A lone arginine stands out among the alanines, leucines and aromatic rings of the site on 5-hydroxyisourate hydrolase considered here. The binder is an antibody Fv. All structures and binding outcomes below come from prediction, and none has been measured.

Target sequence: MSAVTTHVLDAAQGAPAAGVAVRLETADGTPLADGTPAATGRTDDDGRCRDLGPDRLDAGDYRLTFDTGEYFDQQGTPTFYPQVSITFRIADPGQHHHVPLLLSPFAYSTYRGS

Starting Fv: VH: QVQLQESGPGLVKPSETLSLTCTVSGGSIDLDYQEWGWIRQPPGKGLEWIGSILIERLLLYNPSLKSRVTISVDTSKNQFSLKMNSMTAADTAVYYCARGNFFTPRKEKKKHPNRLEYWGQGTLVTVSS VL: QSALTQPPSVSGAPGQRVAISCTGSSAYLGTGYGVHWYQQLPRTAPKLLIYGKNNRPSGVPDRFSGSQSGTSASLVITGLQPEDEADYFCQSLDLSTLASVFGTGTKVTVL

Modelled complex:
Amino acid sequence: MSAVTTHVLDAAQGAPAAGVAVRLETADGTPLADGTPAATGRTDDDGRCRDLGPDRLDAGDYRLTFDTGEYFDQQGTPTFYPQVSITFRIADPGQHHHVPLLLSPFAYSTYRGS
Amino acid sequence: QVQLQESGPGLVKPSETLSLTCTVSGGSIDLDYQEWGWIRQPPGKGLEWIGSILIERLLLYNPSLKSRVTISVDTSKNQFSLKMNSMTAADTAVYYCARGNFFTPRKEKKKHPNRLEYWGQGTLVTVSS
Amino acid sequence: QSALTQPPSVSGAPGQRVAISCTGSSAYLGTGYGVHWYQQLPRTAPKLLIYGKNNRPSGVPDRFSGSQSGTSASLVITGLQPEDEADYFCQSLDLSTLASVFGTGTKVTVL
């Protein structure tokens, strides 16, 4: 299981947001623990991205980027957000980090999930 | 059939904390797509949403009440609870717990969520010295 | 707290059609998120009557229907029955905070 997971939920439709492109990077641009510059994926039909980088990450600051503009463009829905980026901290590499996105065309929120 | 039952004191003194528990039977508390919420109704007045716990333990609160409300869940006891600090006479109301779907399950065809489908019977809480 | 406004009361004779409006800002009603409706019989808990714009839970008669347009939603009861005498509440949410709001409530009286 990847050290970082996400779940994207479309609050306007009341449903998971499927097919959202997601990218995970270190905040300072150094490679991830597996040596890659970034991990990429897309949310599945449940709005989850389960395979997003290595099973373990060093302590440090990271950034998730969601291509929310592409998602809303496919629906023909205007949005304020061409993309959303969330910077977060891993303090304990032994813990799983879930970083969800509650998404609307003109607002979003995030929280530390479980 | 899911059933919900509120329990807690019917009388609370001003400035004290209300503590209510909702016991769920006939099903388990499931935080994937379901909403587990608290709603109140002052006598002779309308419904006011207090807050909910939903997907992945996200807590949502009515902004007007957020500073004094805490909702928690104990899945091992199949219960969720409400604490509300600094009670006043204006908080006298029937308090309901409720359950519904906040998001459509992934296998359903495109349908709107059926929010707050199951309600407890309600419990009157009076705030009086 | 009164982001969704309903008339305080409506009335009709048995067999007639009544409609209950629910009005508010485009933040609640113009978003594509469907309005929910609840029936509350005297001294009972609310019961979900319509979810989304016009979906009925199992057991709700088809004489109840909902519609939504612009900054307004309506619950329509056709073939009004004496047992329909109750309070009715609409519900929606603020998509930016996901905070839920109930309408001010409407008492339906059957004459």

Binder residues are marked HC or LC for the heavy or light chain and numbered sequentially along each; unmarked residues belong to the target. Initially, HC Phe103 lies against Leu9, Ala11, Gly14 and Ala15, HC Glu56 pairs with Arg48, and LC Leu95 and LC Leu98 meet Ala11, Ala12 and Leu102. Each step modifies, and is compared with, the best design so far, called the reference.

The first step, LC Tyr33Arg, makes the modelled interaction much stronger. The tyrosine only grazes Ala11 and Ala12, whereas the arginine hydrogen-bonds to the Ala11 backbone, probably because its long side chain can bring a donor to the carbonyl. HC Glu56 also gains a hydrogen bond to Tyr111. This design becomes the reference.

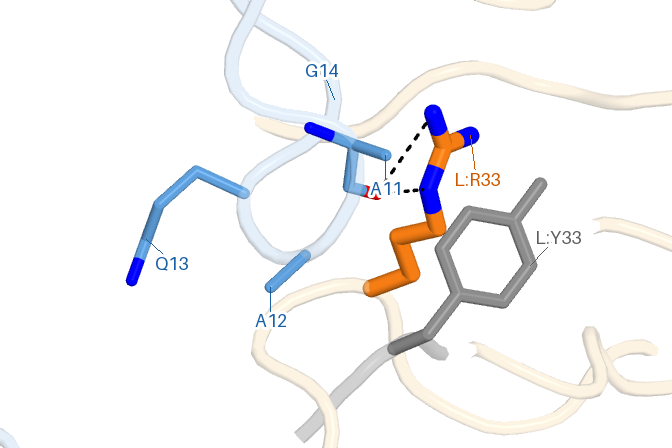
LC Tyr33Arg beside Ala11 and Ala12, with the old side chain gray, the new one orange and target residues blue. The close-ups each come from a single predicted structure, whose polar contacts are dashed; only those that persist from model to model count as bonds in the text.

For HC Phe102Tyr/LC Leu98Phe the predicted effect is positive, and both mutations are carried forward. Either ring at HC 102 merely brushes Gly14. LC Phe98, however, extends the leucine's contact with Leu102 to Ala11, Ser104, Ala107 and Tyr108, while LC Leu95 gains packing and a backbone hydrogen bond at Ser104. A broad ring covering these strands is the likelier cause, although the mutations are not separated.

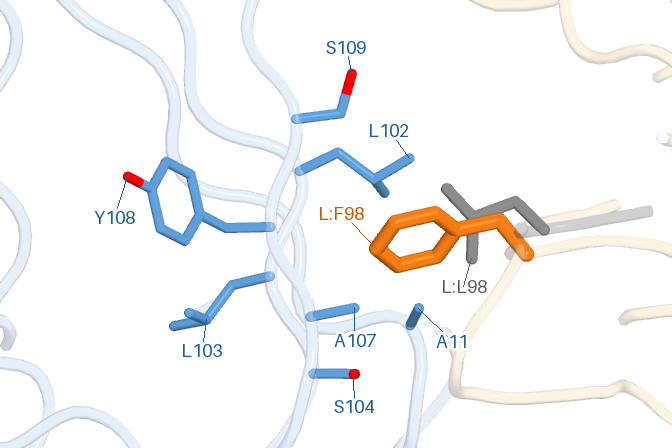
LC Leu98Phe with Ala11, Leu102, Ser104, Ala107 and Tyr108.

HC Ile55Leu/HC Phe103Tyr is expected to be a weaker binder and is not kept. HC Leu55 gains contact with Leu9 and a backbone hydrogen bond to Tyr111. HC Tyr103 exchanges Leu102 for Pro16, which HC Tyr33 ceases to cover. The added hydroxyl may suit this nonpolar patch poorly, but the contacts give no clear verdict.

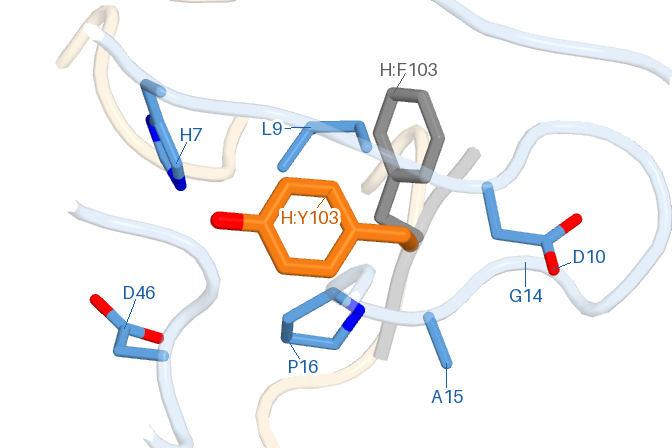
HC Phe103Tyr near Leu9, Gly14, Ala15 and Pro16.

With HC Phe103Leu/LC Phe98Met, the modelled interaction gets much weaker. HC Leu103 keeps Leu9, Gly14 and Ala15 but loses Leu102, while the methionine retains all its predecessor's partners and adds Ser109. Among other shifts, HC Glu56 loses a hydrogen bond to His7 and LC Leu95 loses some packing. Flat, rigid rings may fit better than aliphatic chains touching similar residues.

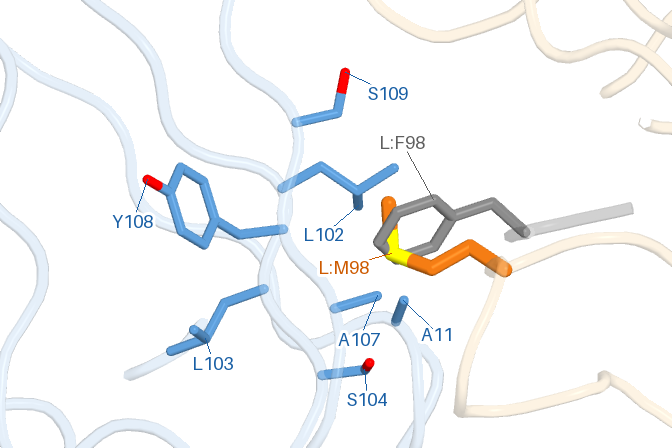
LC Phe98Met with Leu102, Ser104, Tyr108 and Ser109.

The predicted effect of HC Leu60Arg/HC Pro113Thr is negative. The arginine replaces a glancing contact with Leu102 by a hydrogen bond to Ser109, and the threonine rests on Gly14 as the proline does. These contacts do not explain the decline, and the reference stands.

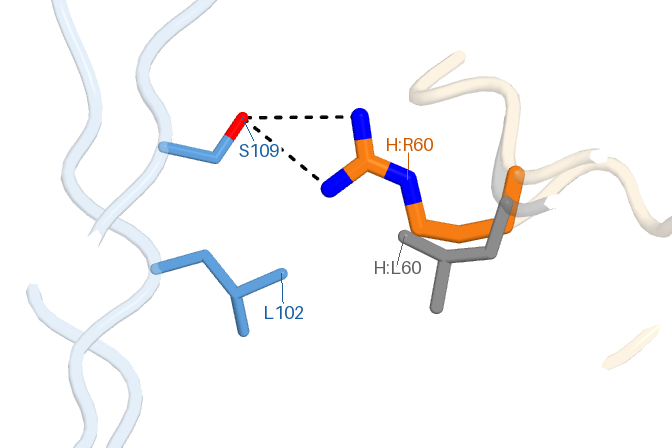
HC Leu60Arg beside Leu102 and Ser109.

HC Tyr33Met/HC Phe103Asn gives a far weaker modelled interaction. The methionine touches Pro16 and Asp46 but lacks the tyrosine's hydrogen bond to the latter, and the small, polar asparagine gives up the phenylalanine's packing. Hydrogen bonds from HC Thr104 and HC Arg106 to the backbone at Gly14 and Pro16 also disappear, suggesting that the third HC loop is less well seated.

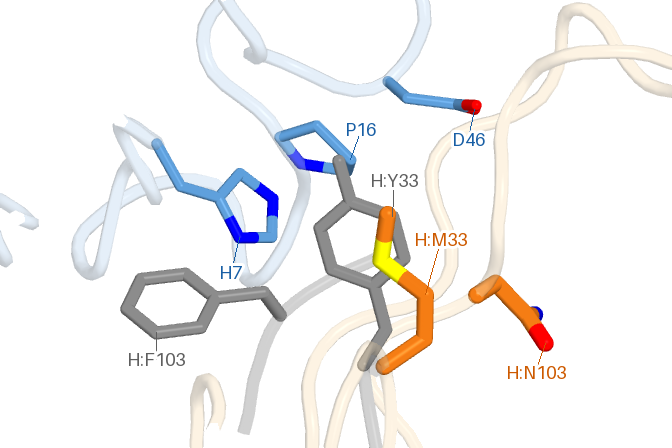
HC Tyr33Met/HC Phe103Asn near His7, Pro16 and Asp46, with the old binder laid onto the new pose.

LC Phe98Pro is expected to yield a weaker binder. Of the ring's partners, proline retains only Leu102. This single mutation shows that the position matters in the model, probably through the surface the ring covers, though proline may also constrain the loop.

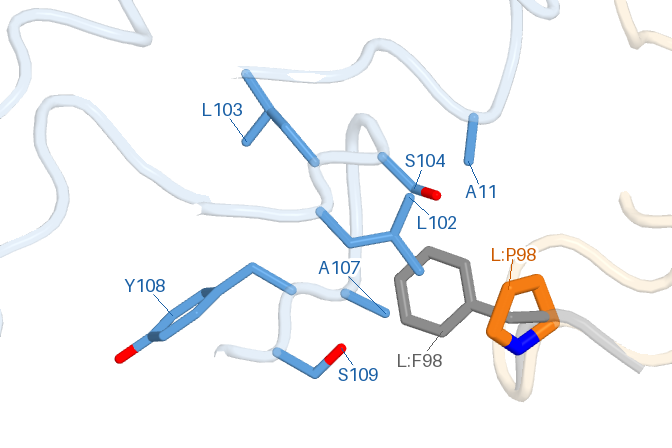
LC Phe98Pro with Ala11, Leu102, Ala107 and Tyr108.

After HC Glu56Leu/LC Leu95Phe, the modelled interaction is much weaker. The glutamate forms a salt bridge with Arg48 and hydrogen bonds with His7 and His98; leucine can form neither and only skims Tyr111, Gly113 and Ser114. LC Phe95 preserves most contacts at its position, so the lost polar network seems the larger cost.

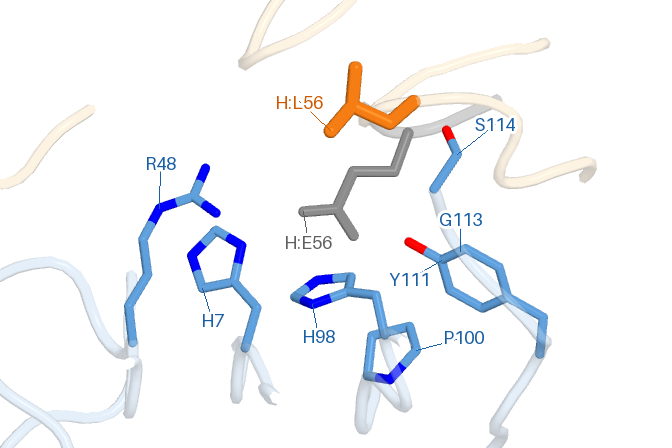
HC Glu56Leu among His7, Arg48, His98 and Tyr111.

HC Glu56Tyr/HC Arg106Lys has a negative predicted effect. The tyrosine lies against both histidines and hydrogen-bonds to Arg48, but offers no complementary charge. The lysine loses the arginine's hydrogen bond to the Pro16 backbone and its contact with Ala18. Either loss could be responsible, and neither mutation is retained.

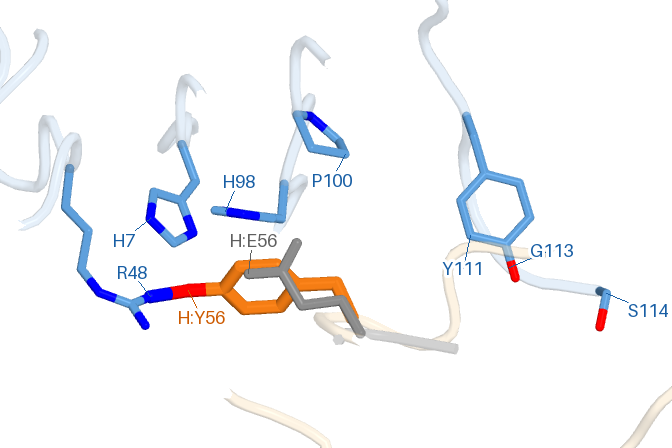
HC Glu56Tyr among His7, Arg48 and His98.

The LC Gly34Tyr/LC Ser96Trp variant is expected to be a stronger binder and becomes the reference. LC 34 makes no persistent target contact before or after. Where the serine hardly reaches Ala107, the tryptophan lies against Phe106; HC Arg106 and LC Arg33 also gain packing on Ala15 and Ala12, respectively. The aromatic pairing plausibly helps, though an indirect contribution from LC Tyr34 cannot be excluded.

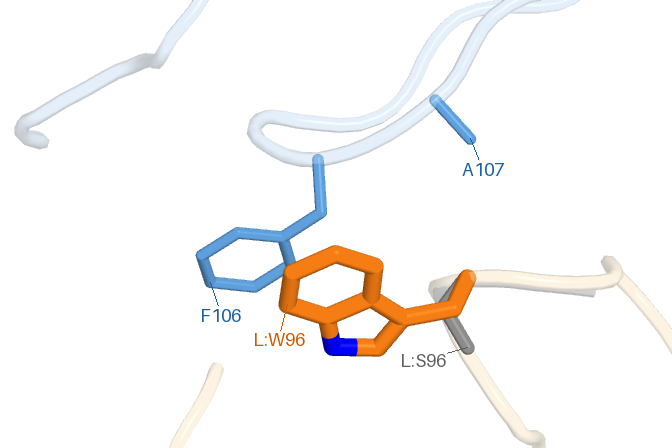
LC Ser96Trp beside Phe106 and Ala107.

LC Leu95Ala leaves the modelled interaction much weaker. The leucine contacts Ala11, Ala12, Ser104 and Phe106 and makes a backbone hydrogen bond to Ser104, whereas alanine only brushes Ser104 and Ala107. The larger side chain apparently bridges two target segments and holds its own backbone in position to bond.

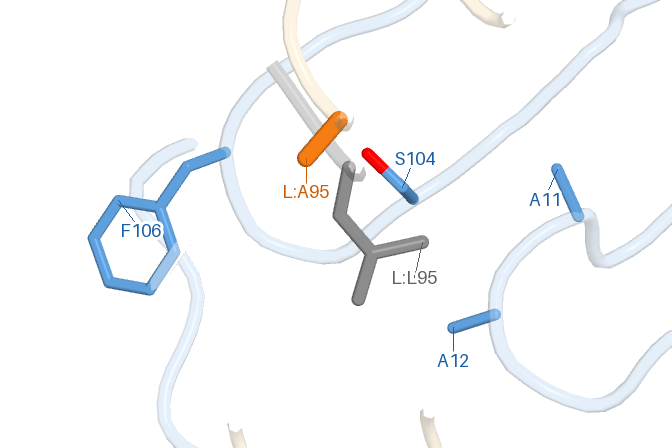
LC Leu95Ala with Ala11, Ala12, Ser104 and Phe106.

For HC Phe103Lys, the predicted effect is strongly negative. The lysine abandons Leu9, Gly14, Ala15 and Leu102 for a salt bridge with Asp46, the pose shifts, and HC Glu56 parts from His7. Even with HC Asp32 now pairing with Arg48, the new charge pairs appear a poor exchange for nonpolar packing.

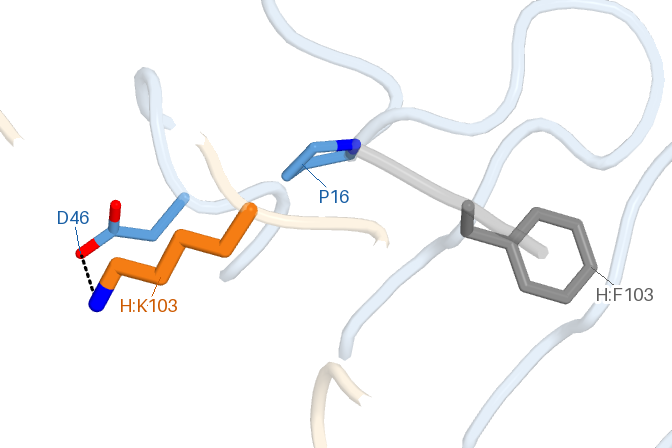
HC Phe103Lys near Pro16 and Asp46, with the old binder laid onto the new pose.

With HC Pro113Asn/LC Trp96Tyr, the modelled interaction is essentially unchanged, and the reference stays. The tyrosine still meets Phe106, while the asparagine loosens contact with Gly14. HC Arg106 loses a hydrogen bond to Gln13, and LC Arg33 its packing on Ala12. These contacts seem dispensable here, and either aromatic residue may serve at LC 96.

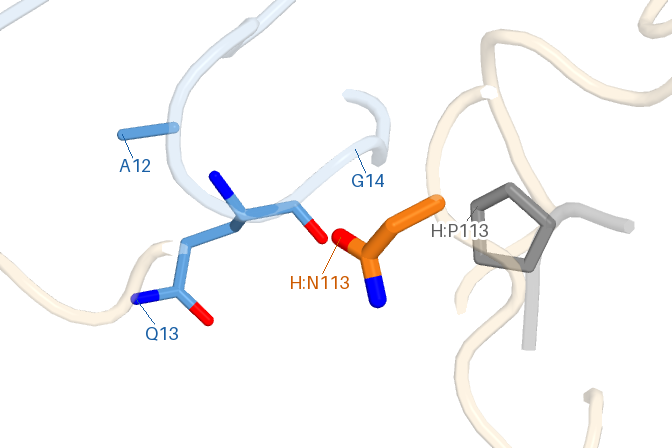
HC Pro113Asn beside Ala12, Gln13 and Gly14.

HC Phe103Gly/LC Arg33Glu is expected to be a far weaker binder. Glycine has no side chain to replace the ring's packing, and glutamate, unable to donate a hydrogen bond to the Ala11 backbone, makes no lasting contact. HC Arg106 also loses interactions with Gln13, Ala15 and Pro16. Both mutations probably contribute.

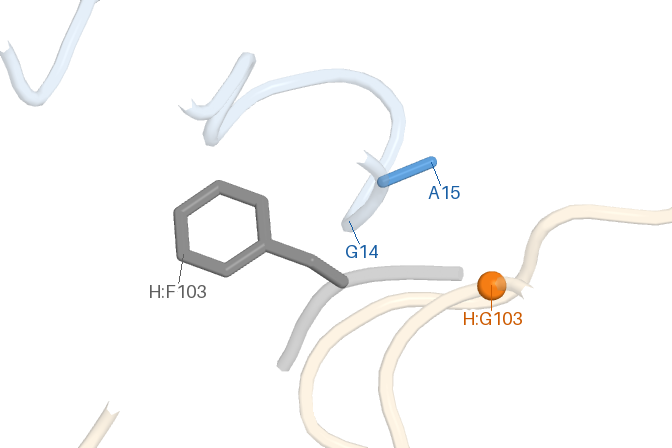
HC Phe103Gly near Gly14 and Ala15, with the old binder laid onto the new pose.

HC Asp32Gly/LC Phe98Leu has a large negative predicted effect. Neither residue at HC 32 steadily engages the target. The restored leucine keeps Leu102, Ala107 and Tyr108 but loses Ala11, Leu103 and Ser104. This fits a preference for phenylalanine, although glycine may also loosen the first HC loop.

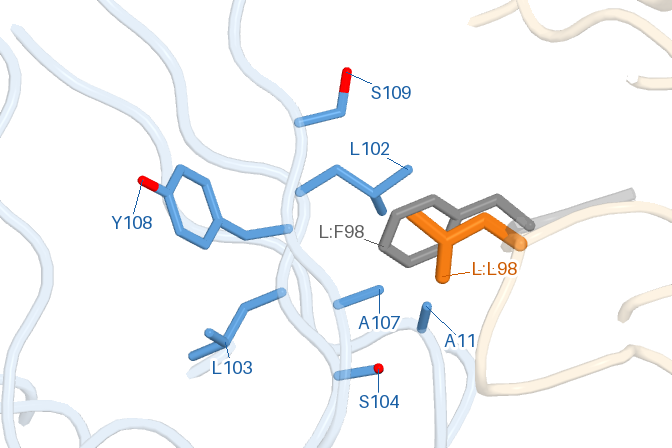
LC Phe98Leu with Ala11, Leu102, Leu103, Ser104 and Tyr108.

Under HC Tyr33Phe/LC Leu95Ala, the modelled interaction gets much weaker. The complex cannot be placed reliably, so its new contacts are unknown. The mutations remove the hydroxyl that bonds to Asp46 and the leucine that spans Ala11 and Phe106. Since LC Leu95Ala is already costly alone, the hydroxyl's importance remains unresolved.

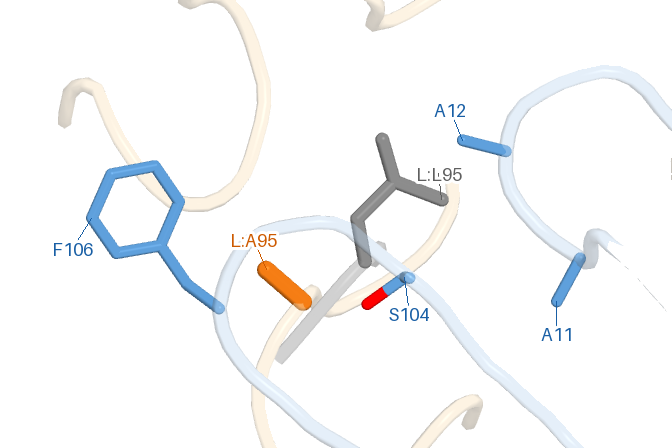
LC Leu95Ala near Ala11, Ala12, Ser104 and Phe106.

The best design overall therefore carries HC Phe102Tyr and LC Tyr33Arg/Gly34Tyr/Ser96Trp/Leu98Phe. Its interface is confidently predicted, and it is expected to be a much stronger binder than the starting Fv.

Final Fv: VH: QVQLQESGPGLVKPSETLSLTCTVSGGSIDLDYQEWGWIRQPPGKGLEWIGSILIERLLLYNPSLKSRVTISVDTSKNQFSLKMNSMTAADTAVYYCARGNYFTPRKEKKKHPNRLEYWGQGTLVTVSS VL: QSALTQPPSVSGAPGQRVAISCTGSSAYLGTGRYVHWYQQLPRTAPKLLIYGKNNRPSGVPDRFSGSQSGTSASLVITGLQPEDEADYFCQSLDLWTFASVFGTGTKVTVL

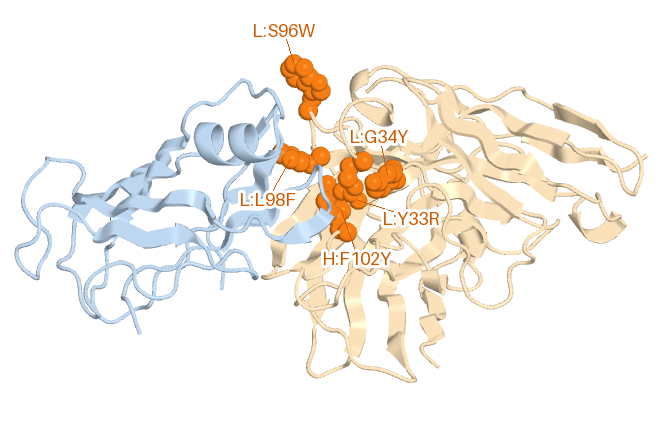
The final complex, with the target pale blue, the binder pale orange and side chains that differ from the start as orange spheres.

Against this target, the predictions favor broad nonpolar packing supported by well-placed polar groups. The packing comes from phenylalanine at HC 103 over Leu9, Gly14, Ala15 and Leu102, leucine at LC 95 between Ala11 and Phe106, and phenylalanine at LC 98 across the strands bearing Leu102 and Tyr108. Tryptophan or tyrosine at LC 96 appears to suit Phe106. The favored polar residues are arginine at LC 33, donating to the Ala11 backbone, and, on evidence from paired mutations only, glutamate at HC 56 among His7, Arg48 and His98. The models argue against shrinking the nonpolar anchors, making HC 103 polar or charged, removing the charge at HC 56, and accepting a new salt bridge at the price of established packing.